Biochemist: How does a nanobody grip an exposed strand edge, where backbone groups need hydrogen-bond partners and the neighbouring hydrophobic side chains need cover? That is the problem on this bacterial JAB domain-containing protein.

The target sequence is: MDLDSTLDVTIELPQACWKQIISHCRRKLNSEFIAGESEEKKAFGLVAGNKEDAGIIVKRCFALKKNARYQLPYSEYMNKILAHHAIPSETGLANRGWVADPQELKDVTRNCQEQGLTILGAYHMHRVAWQHDATRDTPTELDGILAAGSRMIMFVVSMVDPQKPMMRAFYEGDIAREIPISLVF

The starting nanobody is: QVQLQESGGGLVQAGGSLRLSCAASGTSFSTKPVGWYRQAPGKERELVAGILSEVMRIYADSVKGRFTISRDNAKNTVYLQMNSLKPEDTAVYYCAVFKGVDLQVLSNVSYWGQGTQVTVSS

A model of the two together, with the target as the first chain:
């Protein structure tokens, strides 16, 4: 199945993956960091599974520990993108964004290959309400710019209210290309 | 005083369809997690489907792809469309309103409906 050509599909997300993602987001939001992890209130990770005729079936979710955002060459690239496109927020431009650590990505890719899984996309957390976007459950303009052409699904997790988390999925972070999520247990 | 009234149950042949409705008074479905439990003879109540939020639905694996939960906020009514019914779906179906988002935890149920019987003949 080619996601570029089939926008009428649904993502089947196991409840266990949902709980893992929300637990990850809550832990980081509460500054409860584990060994080897970036000490930032940012939560991001990878989502893996299979594309089938009946839909997109998530099998695994992988919380990422490290943020390569501040390492060359990523820092220069991200600083340029943020300077041009970012909306002002409580966090300074130099401290915004995330980049998967190359070794972590390699390890997840190997794990997925061994299990017959494909990396379907990534999740990341929005934690602060904005005056013009109180729910923060959709991609920002920056999210869309960074994800354009990726052929990946962006899972946006709104933790504006940590007791009522929301998650929505968008092909290539494009707000016009939402893919519905159904939790299954 | 909160009341939940289920309707739409009955007898249907295997492969058939039914649509259950649950109308609420004394509370609003638009602000709370809502869902359907069922109880077959000799079994415990089990979650079938639920609405966690405006965008999030949850389904038991045994009904995914066959059952669809929806909500009409203007009518303060929740629906369960049941297609491709099997004899194993025979049960009393209960509408529920929840005080938390973990719908499989029975202590999160704030209000139960009276139940409606669904019988699927082979």
């Amino acid at each position: 199945m080619d996601l570029d050509s089939t926008l009428d599909v649904t993502i089947e997300l196991p409840q266990a993956c949902w709980k893992q993602i929300i637990s990850h987001c809550r832990r980081k939001l509460n500054s409860e960091f584990i060994a080897g992890e970036s000490e930032e209130k940012k939560a991001f990770g990878l989502v893996a599974g299979n594309k089938e005729d009946a839909g997109i079936i998530v099998k695994r979710c992988f919380a990422l520990k490290k943020n390569a955002r501040y390492q060359l060459p990523y820092s220069e690239y991200m600083n340029k993108i943020l300077a041009h496109h970012a909306i002002p927020s409580e966090t300074g431009l130099a401290n915004r964004g995330w980049v998967a650590d190359p070794q972590e990505l390699k390890d997840v890719t190997r794990n997925c290959q061994e299990q017959g899984l494909t990396i379907l996309g990534a999740y990341h957390m929005h934690r602060v309400a904005w005056q013009h976007d109180a729910t923060r459950d959709t991609p920002t303009e920056l999210d869309g710019i960074l994800a354009a052409g990726s052929r990946m699904i962006m899972f946006v997790v709104s933790m504006v209210d940590p007791q009522k988390p929301m998650m929505r999925a968008f092909y290539e972070g494009d707000i016009a290309r939402e893919i519905p999520i159904s939790l299954v247990f | 005083q909160v009341q939940l009234q289920e309707s739409g149950g009955g007898l249907v042949q295997a492969g058939g369809s039914l649509r259950l409705s649950c109308a609420a008074s004394g509370t609003s479905f638009s602000t709370k997690p809502v869902g359907w439990y069922r109880q077959a003879p000799g079994k415990e109540r089990e979650l079938v489907a639920g609405i966690l939020s405006e965008v999030m639905r949850i389904y038991a694996d045994s009904v995914k792809g066959r059952f669809t939960i929806s909500r009409d906020n203007a009518k303060n009514t929740v629906y369960l469309q049941m297609n491709s019914l099997k004899p194993e779906d025979t049960a009393v179906y209960y509408c529920a309103v929840f005080k938390g988002v973990d719908l499989q935890v029975l202590s999160n149920v704030s209000y139960w409906g009276q139940g409606t019987q669904v019988t699927v003949s082979s």

Structural biologist: All structures and binding outcomes here are computed, with no experiment behind them. Numbering runs sequentially along each chain, not by an antibody scheme. Initially, binder R57, Y59 and D61, in and just after CDR2, pair their backbone with target L183 and F185. Binder M56 rests against target W18, M167 and L183, while Q104 reaches in from CDR3.

Biochemist: What does the first step, M56L, do to the nanobody?

Structural biologist: Computed binding goes down sharply. No reliable pose emerges, so leucine's contacts are unknown. Its shorter, branched side chain may fit this hydrophobic patch less well than flexible methionine.

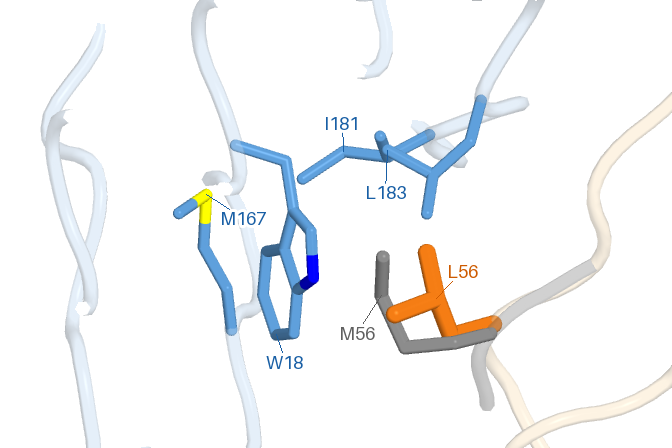
M56L is overlaid on the earlier pose, with the old side chain gray, the new one orange, and target W18, M167, I181 and L183 blue. Dashes in these pictures mark polar contacts in a single prediction; the description keeps to bonds found in a majority of the models.

Biochemist: And V55F?

Structural biologist: Computed binding goes down relative to the start. Valine lies against target R168, whereas the variant cannot be placed with confidence. An aromatic ring may be too bulky there.

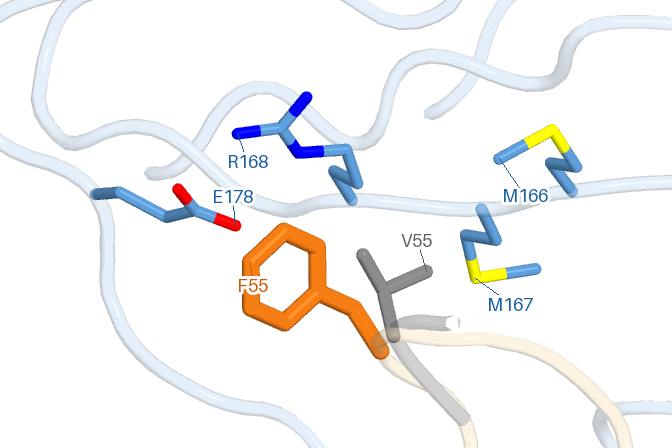
V55F is overlaid on the earlier pose beside target M166, M167, R168 and E178.

Biochemist: What about P33I with V55W?

Structural biologist: That pair sends computed binding far down, leaving no dependable pose. Binder P33 has no stable target contact to lose. Tryptophan could crowd target R168, but the two effects cannot be separated.

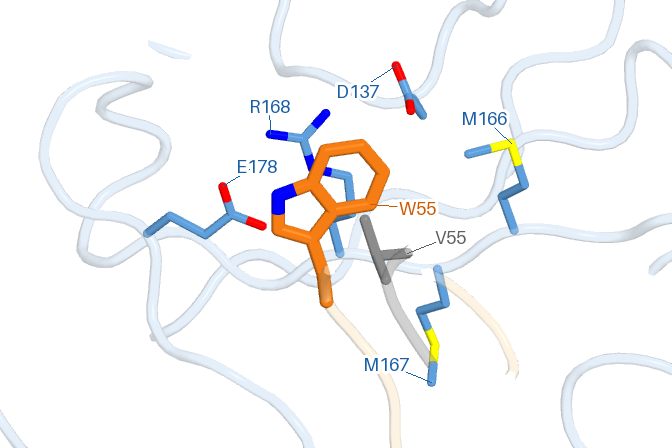
V55W is shown with target D137, M166, M167, R168 and E178.

Biochemist: R57I with D102Y?

Structural biologist: Computed binding goes down steeply. Originally, binder R57 bonds to target L183 through its backbone, and binder D102 has no consistent partner. The variant's placement is uncertain, so contacts cannot assign the blame.

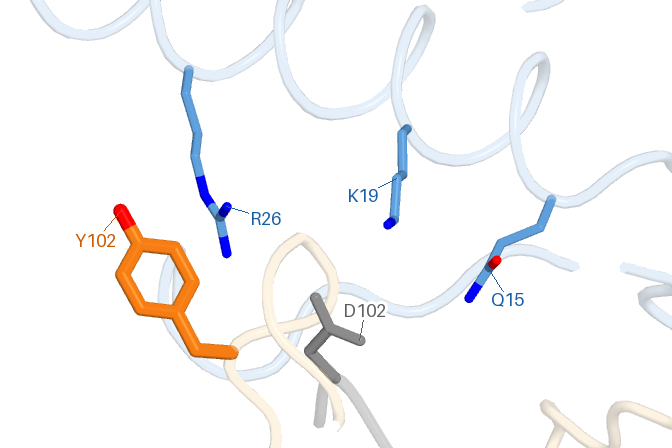
D102Y is overlaid on the earlier pose near target Q15, K19 and R26.

Biochemist: R57T with V101T?

Structural biologist: Computed binding goes up, making this the best design so far. Binder T57 keeps the backbone bond to target L183, adds one to I181, and hydrogen-bonds to S182. Binder V55 now pairs with target I181 and touches E178, and binder M56 also reaches I181. Packing is lost between binder I58 and target Q15, and between binder Y59 and target S182.

Threonine favors extended strands, which may explain the longer pairing. Binder position 101 merely loses a glancing contact with target Q163, but neither mutation is tested alone. Both carry forward.

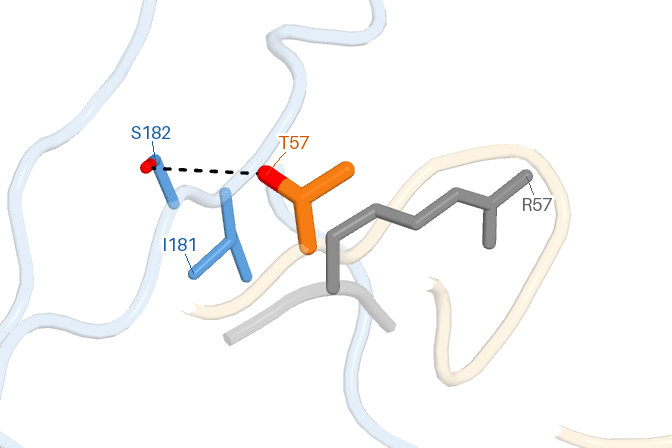
R57T is shown beside target I181 and S182.

Biochemist: How does M56L fare on that background?

Structural biologist: Computed binding again goes far down. Methionine here touches target W18, M167, I181 and L183, while leucine yields no trustworthy pose. The longer pairing apparently cannot compensate.

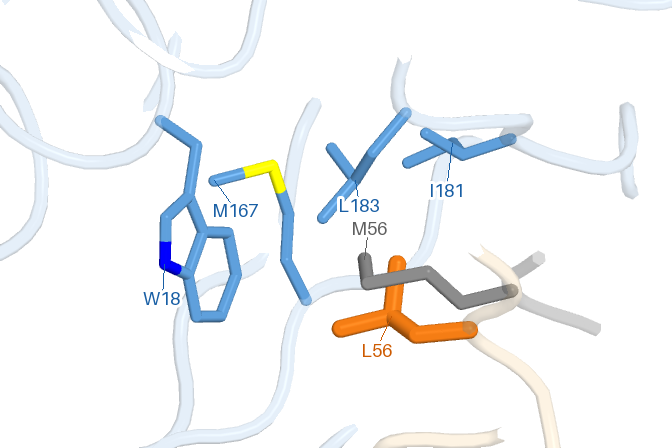
M56L is shown among target W18, M167, I181 and L183.

Biochemist: What happens with I58Y and Y59M?

Structural biologist: Together they bring computed binding down heavily. Binder I58 normally covers target L183 and F185, and binder Y59 bonds to their backbone. Reshaping these side chains may disturb that arrangement, though there is no reliable pose to check.

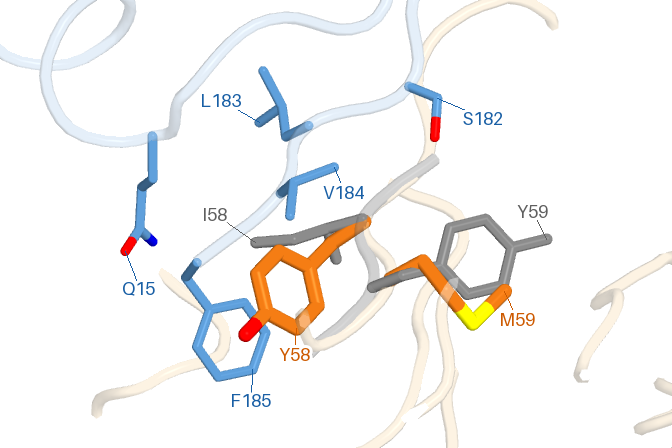
I58Y and Y59M are overlaid on the earlier pose near target Q15 and S182 through F185.

Biochemist: And Q104L?

Structural biologist: Computed binding goes down. Leucine still touches target F185 but loses glutamine's hydrogen bond to target Q15, suggesting that the amide supplies something packing cannot.

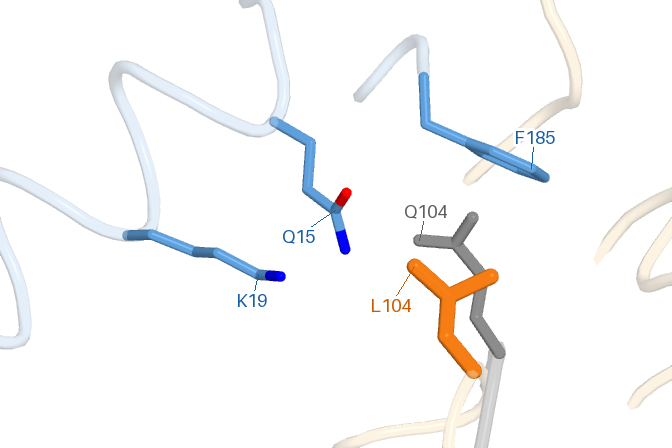
Q104L is shown with target Q15, K19 and F185.

Biochemist: What about T31D, in CDR1?

Structural biologist: This step takes computed binding up, and D31 joins the best design so far. Neither threonine nor aspartate steadily touches the target, so contacts leave the gain unexplained.

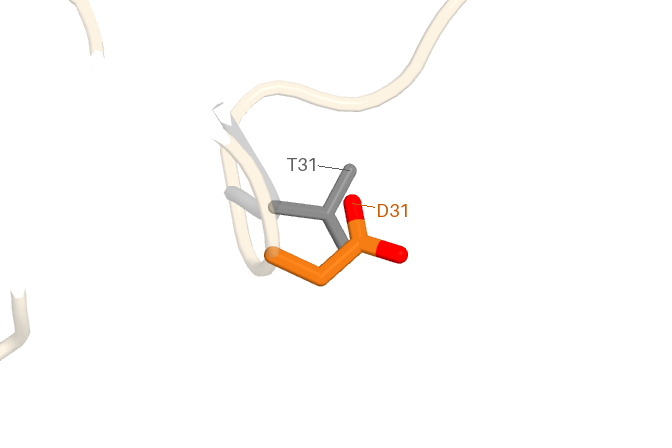
T31D is shown with no target residue close enough to draw.

Biochemist: K99D with T101E?

Structural biologist: Computed binding goes down, so neither stays. Previously, neither position has a lasting contact. Now binder D99 grazes target K164, and binder E101 forms a salt bridge with target R26, a backbone hydrogen bond to W18, and packing against W18 and P165. Binder D102 also gains target Q15 and K19, and binder L52 meets target L183.

However, binder Y59 loses its backbone bonds to target L183 and F185, and binder L47 leaves F185. The new contacts seem not to repay the damage along the strand.

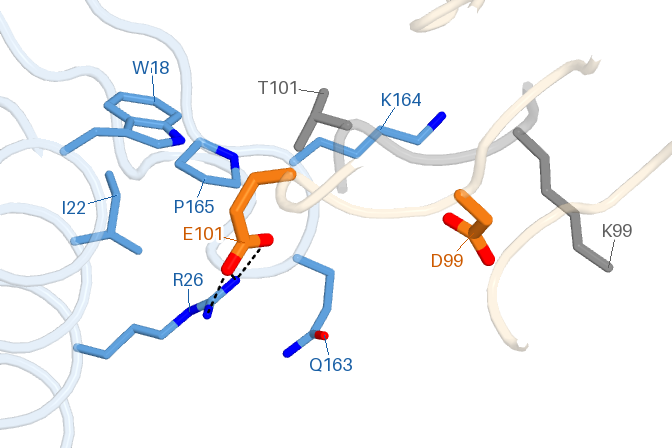
T101E and K99D are shown with target W18, R26, K164 and P165.

Biochemist: What does V55T do?

Structural biologist: With threonine, computed binding goes up, and the mutation is kept. Binder T55 gives up packing against target R168, retains the I181 backbone bond and E178 packing, and adds a hydrogen bond to E178. Threonine is shaped like valine but has a hydroxyl, which plausibly suits that carboxylate.

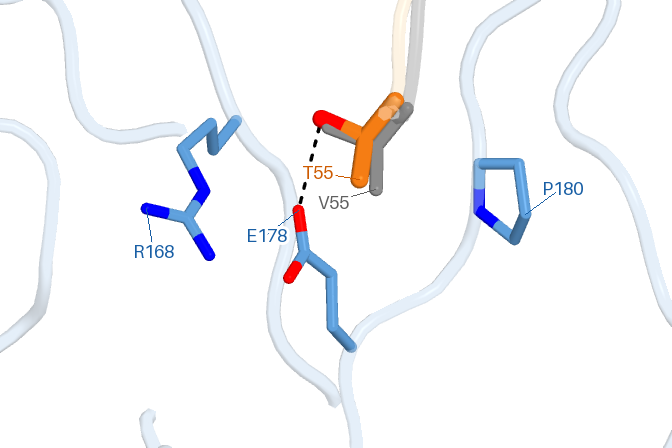
V55T is shown beside target R168, E178 and P180.

Biochemist: And M56L alongside T55?

Structural biologist: Computed binding goes down by a large margin. Leucine touches target W18, I181 and L183 but misses M167. Binder T55 loses target E178 and its I181 backbone bond, meeting R168 instead. Binder I58 gains target Q15, and binder D102 forms a salt bridge with target K19. Methionine's reach may help seat the neighbouring strand, consistent with the earlier leucine results.

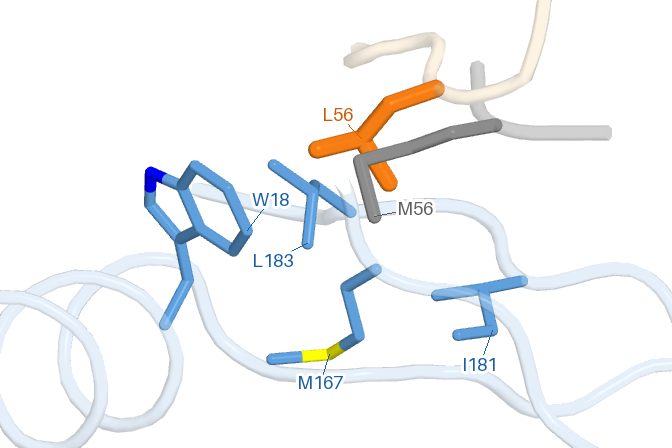
M56L is shown against target W18, M167, I181 and L183.

Biochemist: What about S28T?

Structural biologist: Computed binding is essentially unchanged. Neither side chain has a regular target partner, and binder S28 stays.

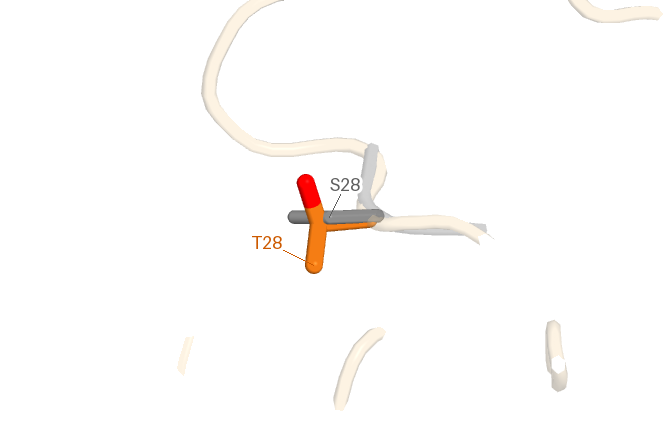
S28T is shown without any nearby target residue.

Biochemist: How does Q104L fare in the current design?

Structural biologist: Here computed binding goes down sharply. Again, packing against target F185 survives and the Q15 hydrogen bond disappears. The contacts do not explain why the penalty is larger.

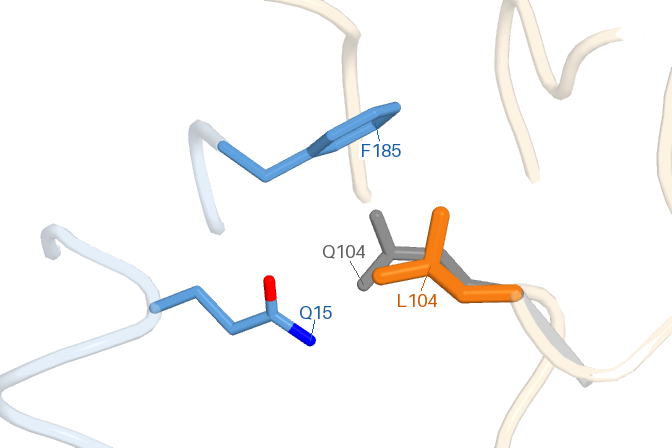
Q104L is shown beside target Q15 and F185.

Biochemist: And P33V?

Structural biologist: It drives computed binding far down. Neither residue holds a target contact, yet binder Y59 loses its backbone pairing and binder A60 leaves target F185. Binder L52 gains target L183, and binder D102 gains a salt bridge with target K19. Proline's rigidity may support the interface indirectly, which would also fit the step containing P33I.

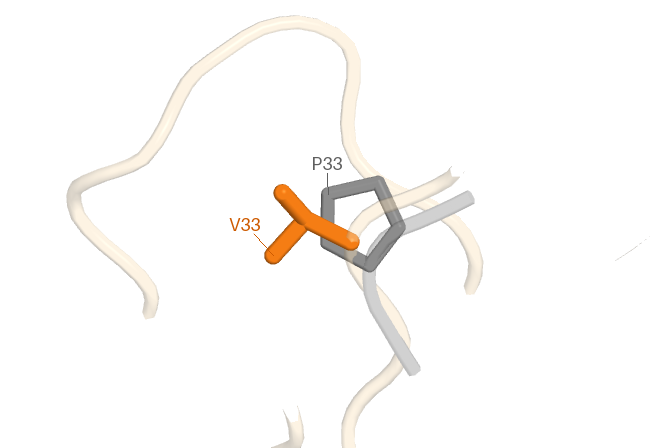
P33V is shown with no target residue in drawing range.

Biochemist: What does E54D do?

Structural biologist: Computed binding holds about level. Neither acid engages the target consistently, and binder E54 is retained.

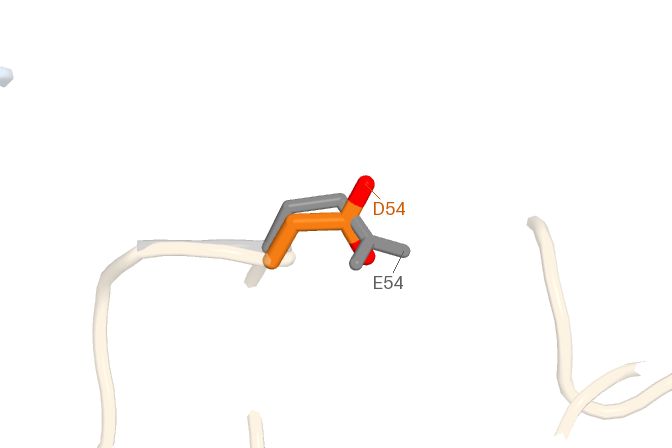
E54D is shown with no target residue nearby.

Biochemist: And T55P?

Structural biologist: Computed binding goes down steeply, with no convincing pose. Proline lacks both a hydroxyl and a backbone NH, so it probably cannot reproduce threonine's bonding to target E178 and I181.

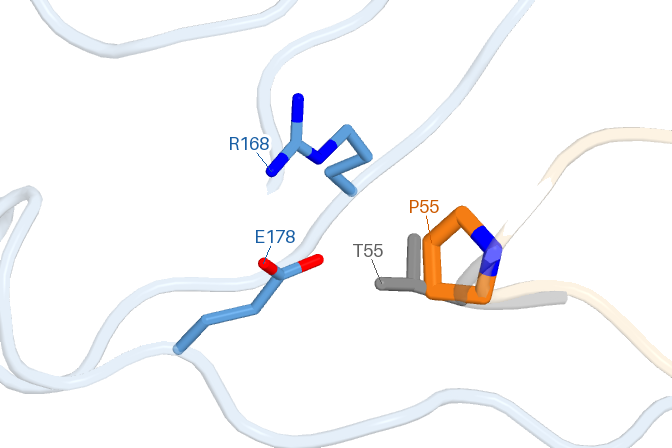
T55P is shown near target R168 and E178.

Biochemist: Which design comes out best overall?

Structural biologist: The one carrying T31D, V55T, R57T and V101T. Its computed binding is far above the start, and its interface is confidently predicted.

Its sequence is: QVQLQESGGGLVQAGGSLRLSCAASGTSFSDKPVGWYRQAPGKERELVAGILSETMTIYADSVKGRFTISRDNAKNTVYLQMNSLKPEDTAVYYCAVFKGTDLQVLSNVSYWGQGTQVTVSS

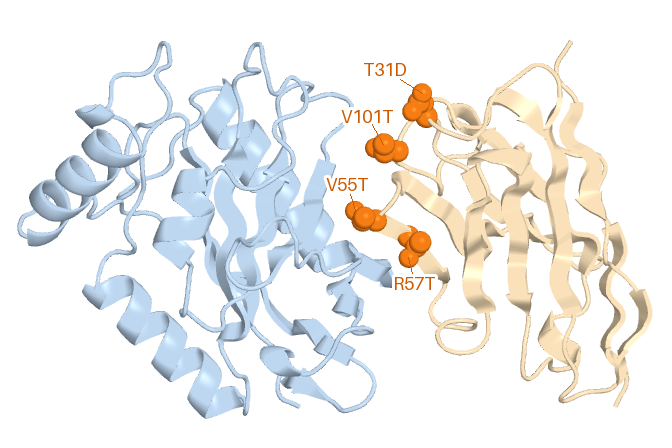
The final complex shows the target in pale blue and the binder in pale orange, with side chains that differ from the start as orange spheres.

Biochemist: So what does this target want from a binder?

Structural biologist: The predictions favor backbone pairing from binder positions 55, 57, 59 and 61 to target I181, L183 and F185. They favor a small hydroxyl-bearing side chain at 55 for target E178, flexible methionine at 56 for the hydrophobic patch, and glutamine at 104 for target Q15. Strand-forming threonine appears to suit 57, although it arrives with another mutation and its bond to target S182 is absent from the final model. Binder L47, I58 and A60 provide nonpolar cover for target F185, while binder K64 forms a salt bridge with target E12.

Away from the interface, the predictions favor binder D31 and P33. They disfavor aromatics or proline at 55, leucine at 56 or 104, and extra CDR3 contacts that come at the expense of strand pairing.